Researcher: The target is a tail fiber assembly protein from Enterobacterales.

Target sequence: MKMYKNFNKTDIEALSEKQRELKYNINASYLQDENGDDWYDLQKTFQPDTFKVMFDEKNTVVSIARDASTLFPLNCNIVELDSLPEGAENNGEWIFDGHQVVRGT

Starting minibinder: SIVDALIDVAFNNDDASDDELIDKLKEKLEAMDVPYDAFKRADGSKFESPDDVARFIFLAQGSGKSKNVSPSLRERIKESAKGLLEYLMALAQ

Predicted complex (target, then binder):
Amino acid sequence: MKMYKNFNKTDIEALSEKQRELKYNINASYLQDENGDDWYDLQKTFQPDTFKVMFDEKNTVVSIARDASTLFPLNCNIVELDSLPEGAENNGEWIFDGHQVVRGT
Amino acid sequence: SIVDALIDVAFNNDDASDDELIDKLKEKLEAMDVPYDAFKRADGSKFESPDDVARFIFLAQGSGKSKNVSPSLRERIKESAKGLLEYLMALAQ
Repeated sequence: MKMYKNFNKTDIEALSEKQRELKYNINASYLQDENGDDWYDLQKTFQPDTFKVMFDEKNTVVSIARDASTLFPLNCNIVELDSLPEGAENNGEWIFDGHQVVRGT
Repeated sequence: SIVDALIDVAFNNDDASDDELIDKLKEKLEAMDVPYDAFKRADGSKFESPDDVARFIFLAQGSGKSKNVSPSLRERIKESAKGLLEYLMALAQ
């Protein structure tokens, strides 16, 4: 199970030369997790058929995608899962409990 | 900005069906004279049509589900979508 926690905007000092150029010209934002992993690099490591689940600091599921490129996990976490419970969706009623997505109360 | 206008369409049409929202996004791109190659996919590959861009924005918006969540969660999804689209326009420079 791949899980990446606490994505935040990458500080200007941590950006590569290429990233700094894009940030200054267009004010693009880059994200990295708590270990310094860049979000756009991490996307390349996921399997295509898995579910990428974006969840917040309260473990509420914010977004679900098979294509991680549709996600921007600012102030959130990401977990890659092989399957989801029937009916799981990004409607605010689901949480990640540390192992799986479950319906919240 | 172009992104702000697209986000406004994506998050201010709660009465629209999924297909109607996608059509409204396509119409907004046309109205602003924004070509679909003004954006690039995160892997650097091209979008193939205005429909392709509109469907991507629909997915980034939460596939129509964001209207059913709390205002604070909705704003988080909105900020996420905005940051993403700004990045994809930057890639197309």

Modeller: Every structure and outcome here is a computed prediction, with no binding measured.

Researcher: True or false: changing the binder's alanine 90 to leucine would boost affinity.

Modeller: False; predicted affinity drops sharply. Ala90, on helix 4, rests against target Ile26, whereas the leucine design has no reliable docked position. The spot may be too tight for a larger side chain.

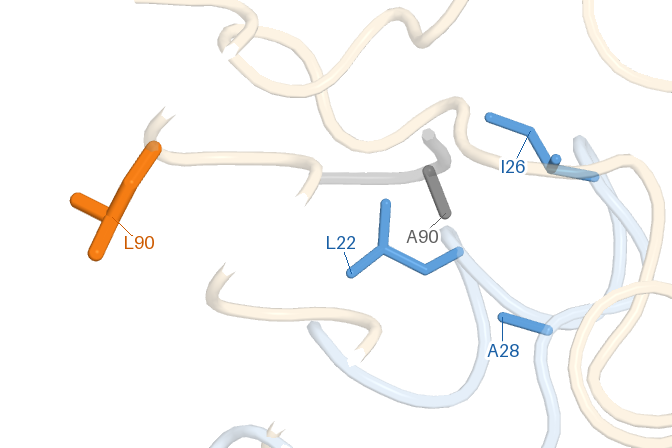
Alanine 90 to leucine, overlaid on the earlier pose, with the old side chain gray, the new one orange and target Leu22, Ile26 and Ala28 blue. The close-ups each come from a single predicted structure, whose polar contacts are dashed; the text counts only contacts that most of the models share.

Researcher: Is glutamate 86 to alanine an improvement or a regression?

Modeller: A predicted regression. Glu86, on helix 4, grazes target Ile26 and Asn27, while alanine makes no lasting contact. Even that light touch from a longer, polar side chain may help.

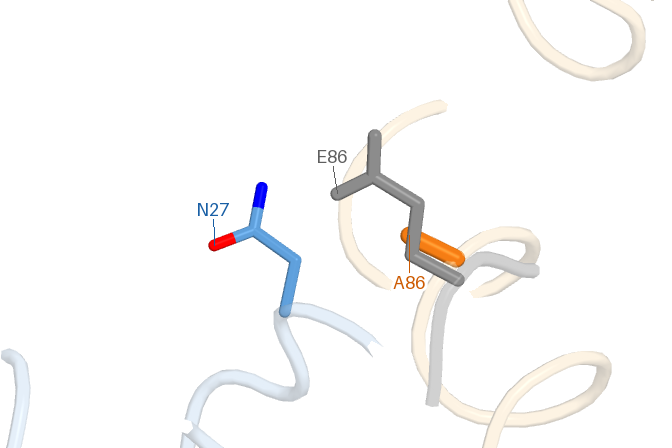
Glutamate 86 to alanine, near target Asn27.

Researcher: If glutamate 86 to leucine and alanine 90 to glutamine were the only differences, would binding remain the same?

Modeller: No, it is predicted to fall steeply. Both original residues lie by target Ile26, and with them replaced the binder's placement becomes uncertain. Crowding at position 90 would fit, but either replacement could be responsible.

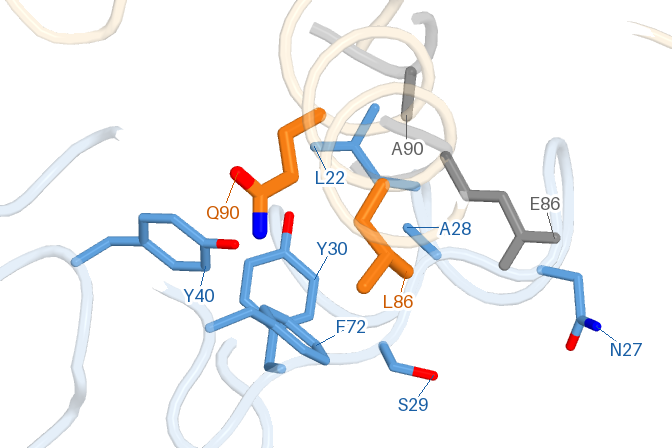
Glutamate 86 to leucine and alanine 90 to glutamine, overlaid on the earlier pose near target Leu22, Asn27 and Tyr30.

Researcher: Is leucine 59 to lysine, with leucine 73 to arginine, an upgrade?

Modeller: No, a predicted downgrade. Leu59 on helix 3 meets target Thr70, and Leu73 on helix 4 meets target Val62. The new design has no dependable pose, perhaps because charged groups are costly to bury where leucines sat.

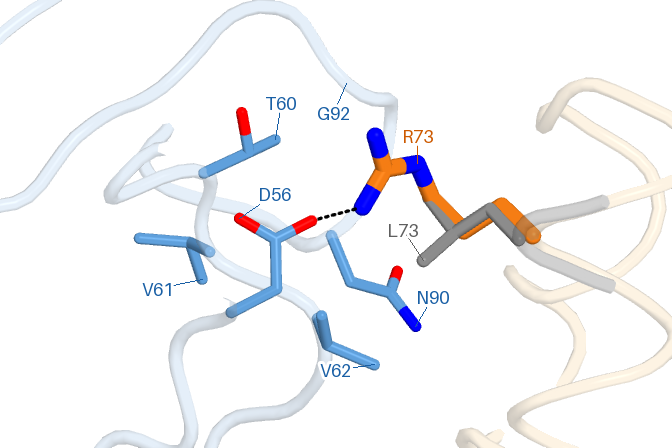
Leucine 73 to arginine, near target Asp56, Val62 and Asn90.

Researcher: Would alanine 42 to methionine, plus isoleucine 77 to phenylalanine, hurt binding?

Modeller: Yes, it's predicted to hurt. In a binder loop, Met42 keeps alanine's contact with target Tyr40 and adds target Gln43 and Ser69. On helix 4, Phe77 presses against target Val62, which isoleucine only brushes. These added contacts don't explain the decline.

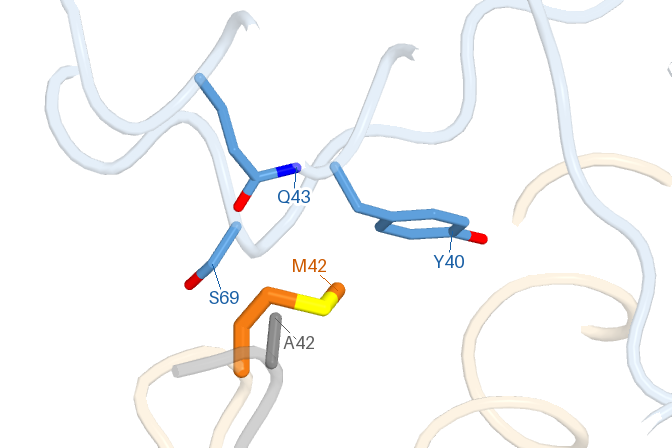
Alanine 42 to methionine, near target Tyr40, Gln43 and Ser69.

Researcher: How does leucine 73 to phenylalanine, with isoleucine 77 to asparagine, affect recognition of the target?

Modeller: Predicted recognition suffers. Phe73 keeps target Val62 and adds target Asn90 and Gly92, while Asn77, like isoleucine, hardly reaches that valine. Binder Leu59 loses target Thr70. The two replacements' effects can't be separated here.

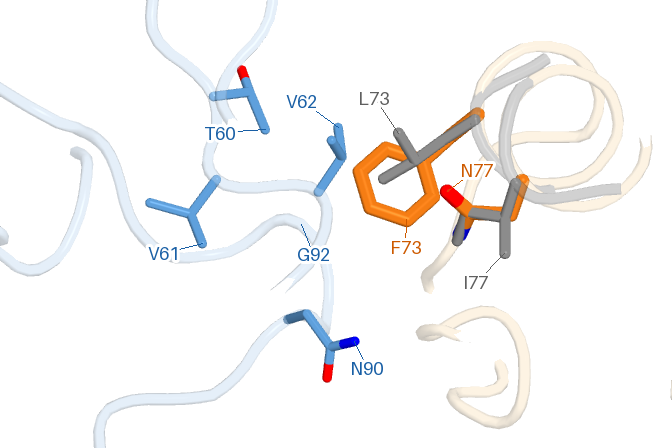
Leucine 73 to phenylalanine and isoleucine 77 to asparagine, near target Val62, Asn90 and Gly92.

Researcher: True or false: lysine 65 to arginine, with arginine 76 to isoleucine, would raise affinity.

Modeller: False; computed affinity falls a long way. In the starting binder, loop residue Lys65 forms a salt bridge with target Glu89, and Arg76 on helix 4 pairs with target Asp56 and Glu57. Isoleucine cannot pair with acids, a plausible cause, though both residues change and the new pose is uncertain.

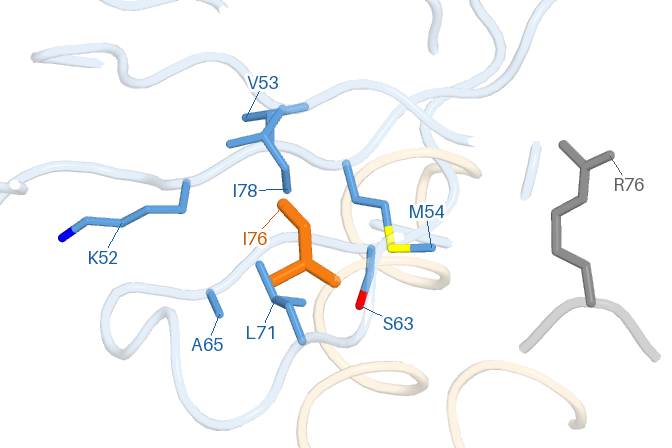
Arginine 76 to isoleucine, overlaid on the earlier pose, with target Met54, Ser63 and Leu71.

Researcher: Is isoleucine 77 to histidine an improvement or a regression?

Modeller: A large predicted improvement. Where isoleucine merely skims target Val62, histidine hydrogen-bonds to its backbone and lies against target Asn90. Binder Leu73 gains target Asn91, although Leu59 loses target Thr70. A ring that both packs and hydrogen-bonds seems to suit this site. This becomes the best design so far, and His77 carries forward.

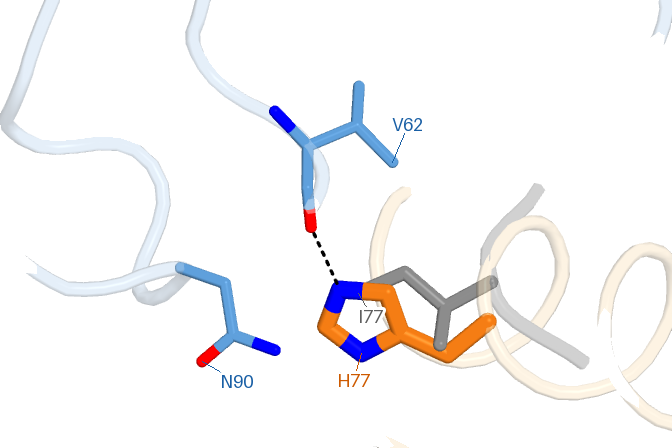
Isoleucine 77 to histidine, near target Val62 and Asn90.

Researcher: If phenylalanine 56 to tyrosine were the only difference from that design, would binding stay the same?

Modeller: No, it is expected to decrease. Phe56, on helix 3, sits against target Ser69 and Thr70. Tyrosine keeps the threonine contact and hydrogen-bonds to the serine. Elsewhere, binder Arg76 gains a bond to target Asn75's backbone, but Leu84 loses target Phe72. The new bonds may not repay the lost packing and the cost of stripping water from the hydroxyl.

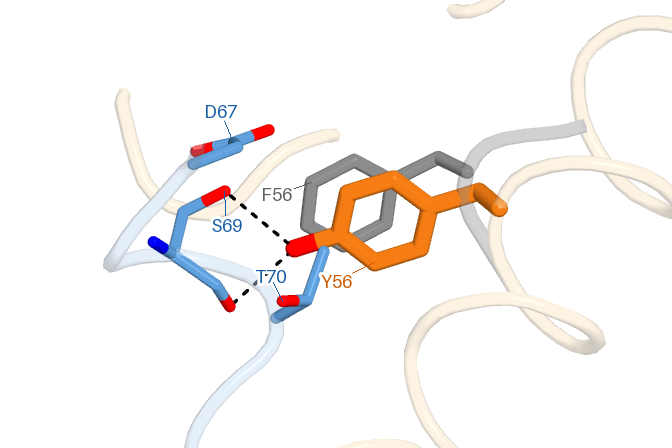
Phenylalanine 56 to tyrosine, near target Asp67, Ser69 and Thr70.

Researcher: Is lysine 65 to alanine, with leucine 84 to alanine, an upgrade?

Modeller: Yes, a predicted upgrade. Lys65 by now has no stable partner, and Ala65 only brushes target Glu89 and Asn90. On helix 4, Ala84 keeps leucine's contact with target Thr70 but gives up target Phe72. Binder Ala60 now meets target Thr70 and His77 packs against target Val62, while Ala42 leaves target Tyr40. Smaller side chains may let the helices settle differently, though neither replacement can be credited alone. Both carry forward with His77 in the best design so far.

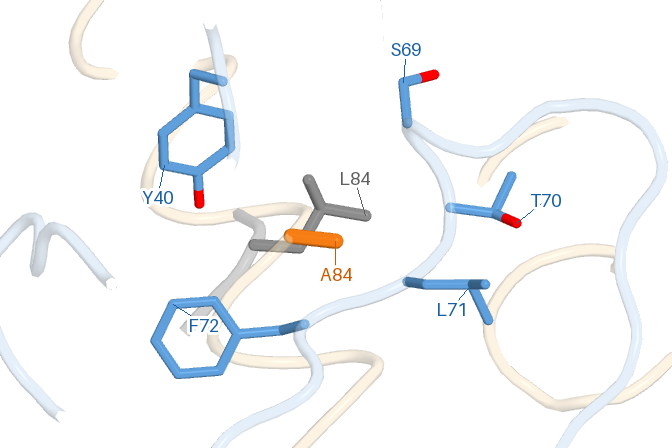
Leucine 84 to alanine, near target Tyr40, Thr70 and Phe72.

Researcher: Would glycine 83 to methionine hurt how this binder sticks?

Modeller: Yes, it's predicted to hurt badly. Gly83, on helix 4, lightly touches target Tyr40 and Phe72. Methionine leans on that phenylalanine, and binder Ser63 and Ser66 gain contacts, but Leu73 and His77 both lose their packing against target Val62. The bulk may lever the helix out of place.

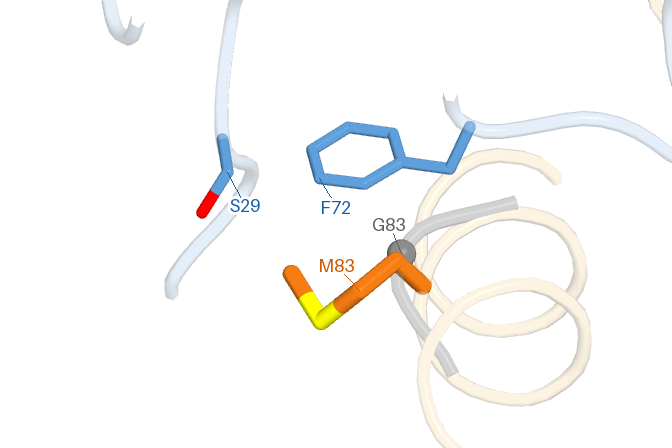
Glycine 83 to methionine, near target Ser29 and Phe72.

Researcher: What does leucine 73 to phenylalanine alone do to recognition?

Modeller: Modelled recognition suffers. Phenylalanine keeps leucine's contacts with target Val62 and Asn91 and adds target Thr60, Asn90 and Gly92, while binder Arg76 gains a salt bridge to target Asp56. The contacts leave this result unexplained.

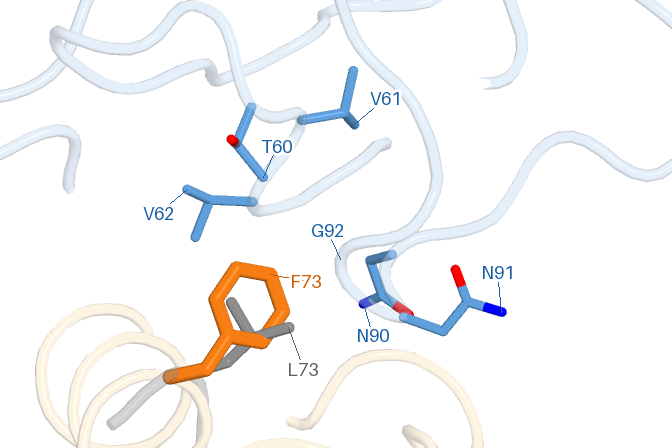
Leucine 73 to phenylalanine, near target Thr60, Val62 and Asn91.

Researcher: True or false: glycine 83 to arginine would boost affinity.

Modeller: False; predicted affinity goes down. Arginine lies against target Phe72, which glycine only grazes, but binder His77 loses its packing against target Val62 and its hydrogen bond to target Asn90's backbone. As with methionine, a long side chain here seems to disturb contacts farther along the helix.

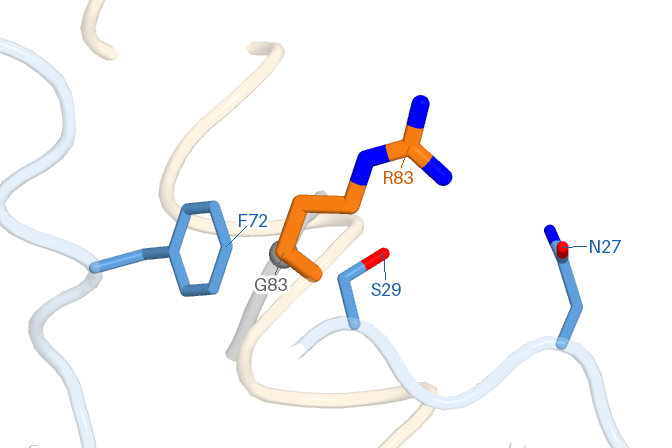
Glycine 83 to arginine, near target Asn27, Ser29 and Phe72.

Researcher: Is phenylalanine 56 to lysine, with arginine 76 to glutamate, an improvement or a regression?

Modeller: A predicted regression. Lys56 trades packing against target Ser69 and Thr70 for a salt bridge with target Asp67. Glu76 touches target Val62, but loses arginine's hydrogen bond to target Leu74's backbone and brings negative charge beside target Asp56. Lost packing and repulsion could both contribute.

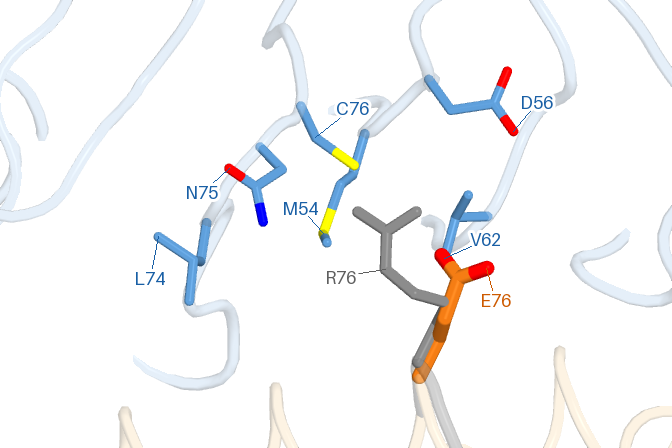
Arginine 76 to glutamate, near target Asp56, Val62 and Leu74.

Researcher: With only glutamate 79 to alanine and tyrosine 87 to valine, would binding remain the same?

Modeller: No, it is predicted to decrease. On helix 4, Glu79 rests on target Leu74, whereas alanine just skims target Phe72. Tyr87 contacts target Tyr30 and Tyr40, and valine keeps only the latter. Binder His77 also loses packing against target Val62. Either shorter side chain may lack the necessary reach.

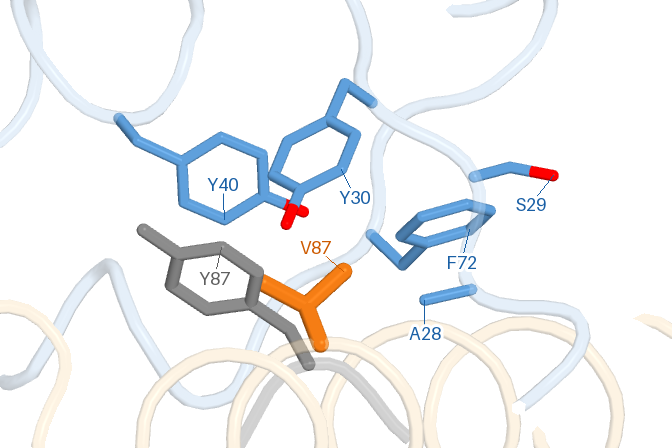
Tyrosine 87 to valine, near target Tyr30, Tyr40 and Phe72.

Researcher: Is tyrosine 87 to aspartate an upgrade over the best design so far?

Modeller: No, a large predicted downgrade. Aspartate still touches target Tyr40 and hydrogen-bonds to it and to target Ser29's backbone, and binder Ala42 regains that tyrosine. But the contact with target Tyr30 is gone. A small charged group is probably a poor substitute for a ring in this aromatic patch.

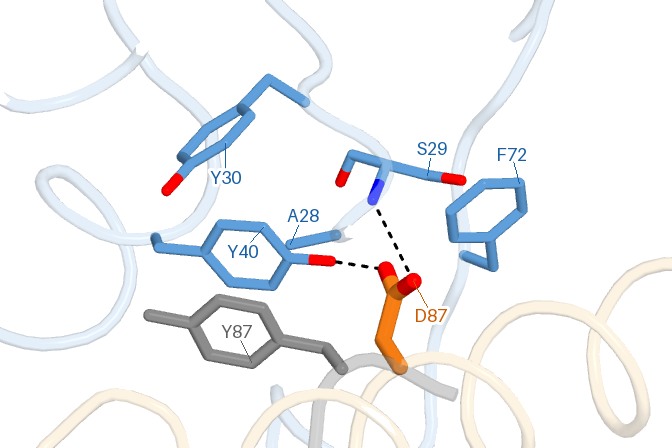
Tyrosine 87 to aspartate, near target Ser29, Tyr30 and Tyr40.

Researcher: Which design is best overall?

Modeller: The one combining isoleucine 77 to histidine, lysine 65 to alanine and leucine 84 to alanine. It is predicted to bind far better than the start, with a confidently modelled interface.

Final sequence: SIVDALIDVAFNNDDASDDELIDKLKEKLEAMDVPYDAFKRADGSKFESPDDVARFIFLAQGSGASKNVSPSLRERHKESAKGALEYLMALAQ

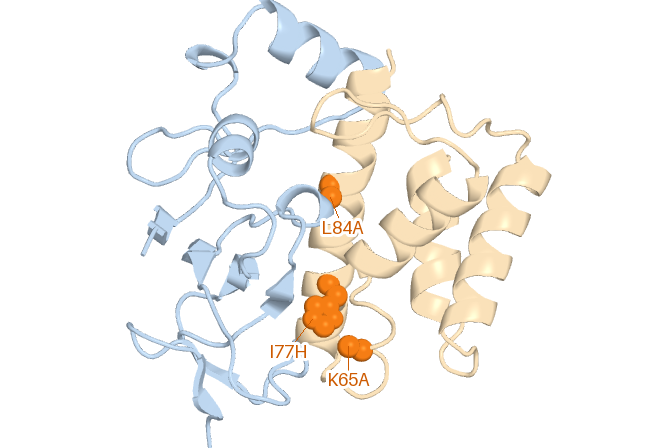
The final complex, with the target pale blue, the binder pale orange and its changed side chains Ala65, His77 and Ala84 as orange spheres.

Researcher: What does this target want from a binder?

Modeller: The predictions favor an interface carried mainly by binder helix 4. The clearest gain is histidine at 77, hydrogen-bonding to the target backbone at Val62 and Asn90. They also favor aromatic Tyr87 against target Tyr30 and Tyr40, medium-sized, nonpolar Leu73 against target Val62, and positive Arg76, which bonds to target Leu74's backbone. From helix 3, Phe56 supplies a nonpolar ring against target Ser69 and Thr70. Binder Glu79 and Ser80 meet target Leu74 and Phe72 respectively, though neither is varied alone.

Small residues are favored at binder positions 83 and 90, glutamate at 86, and alanines at 65 and 84 as a pair. The predictions argue against bulk at 83 or 90, acids at 76 or 87, and judging a replacement by its added contacts, since several designs gain contacts and still fare worse.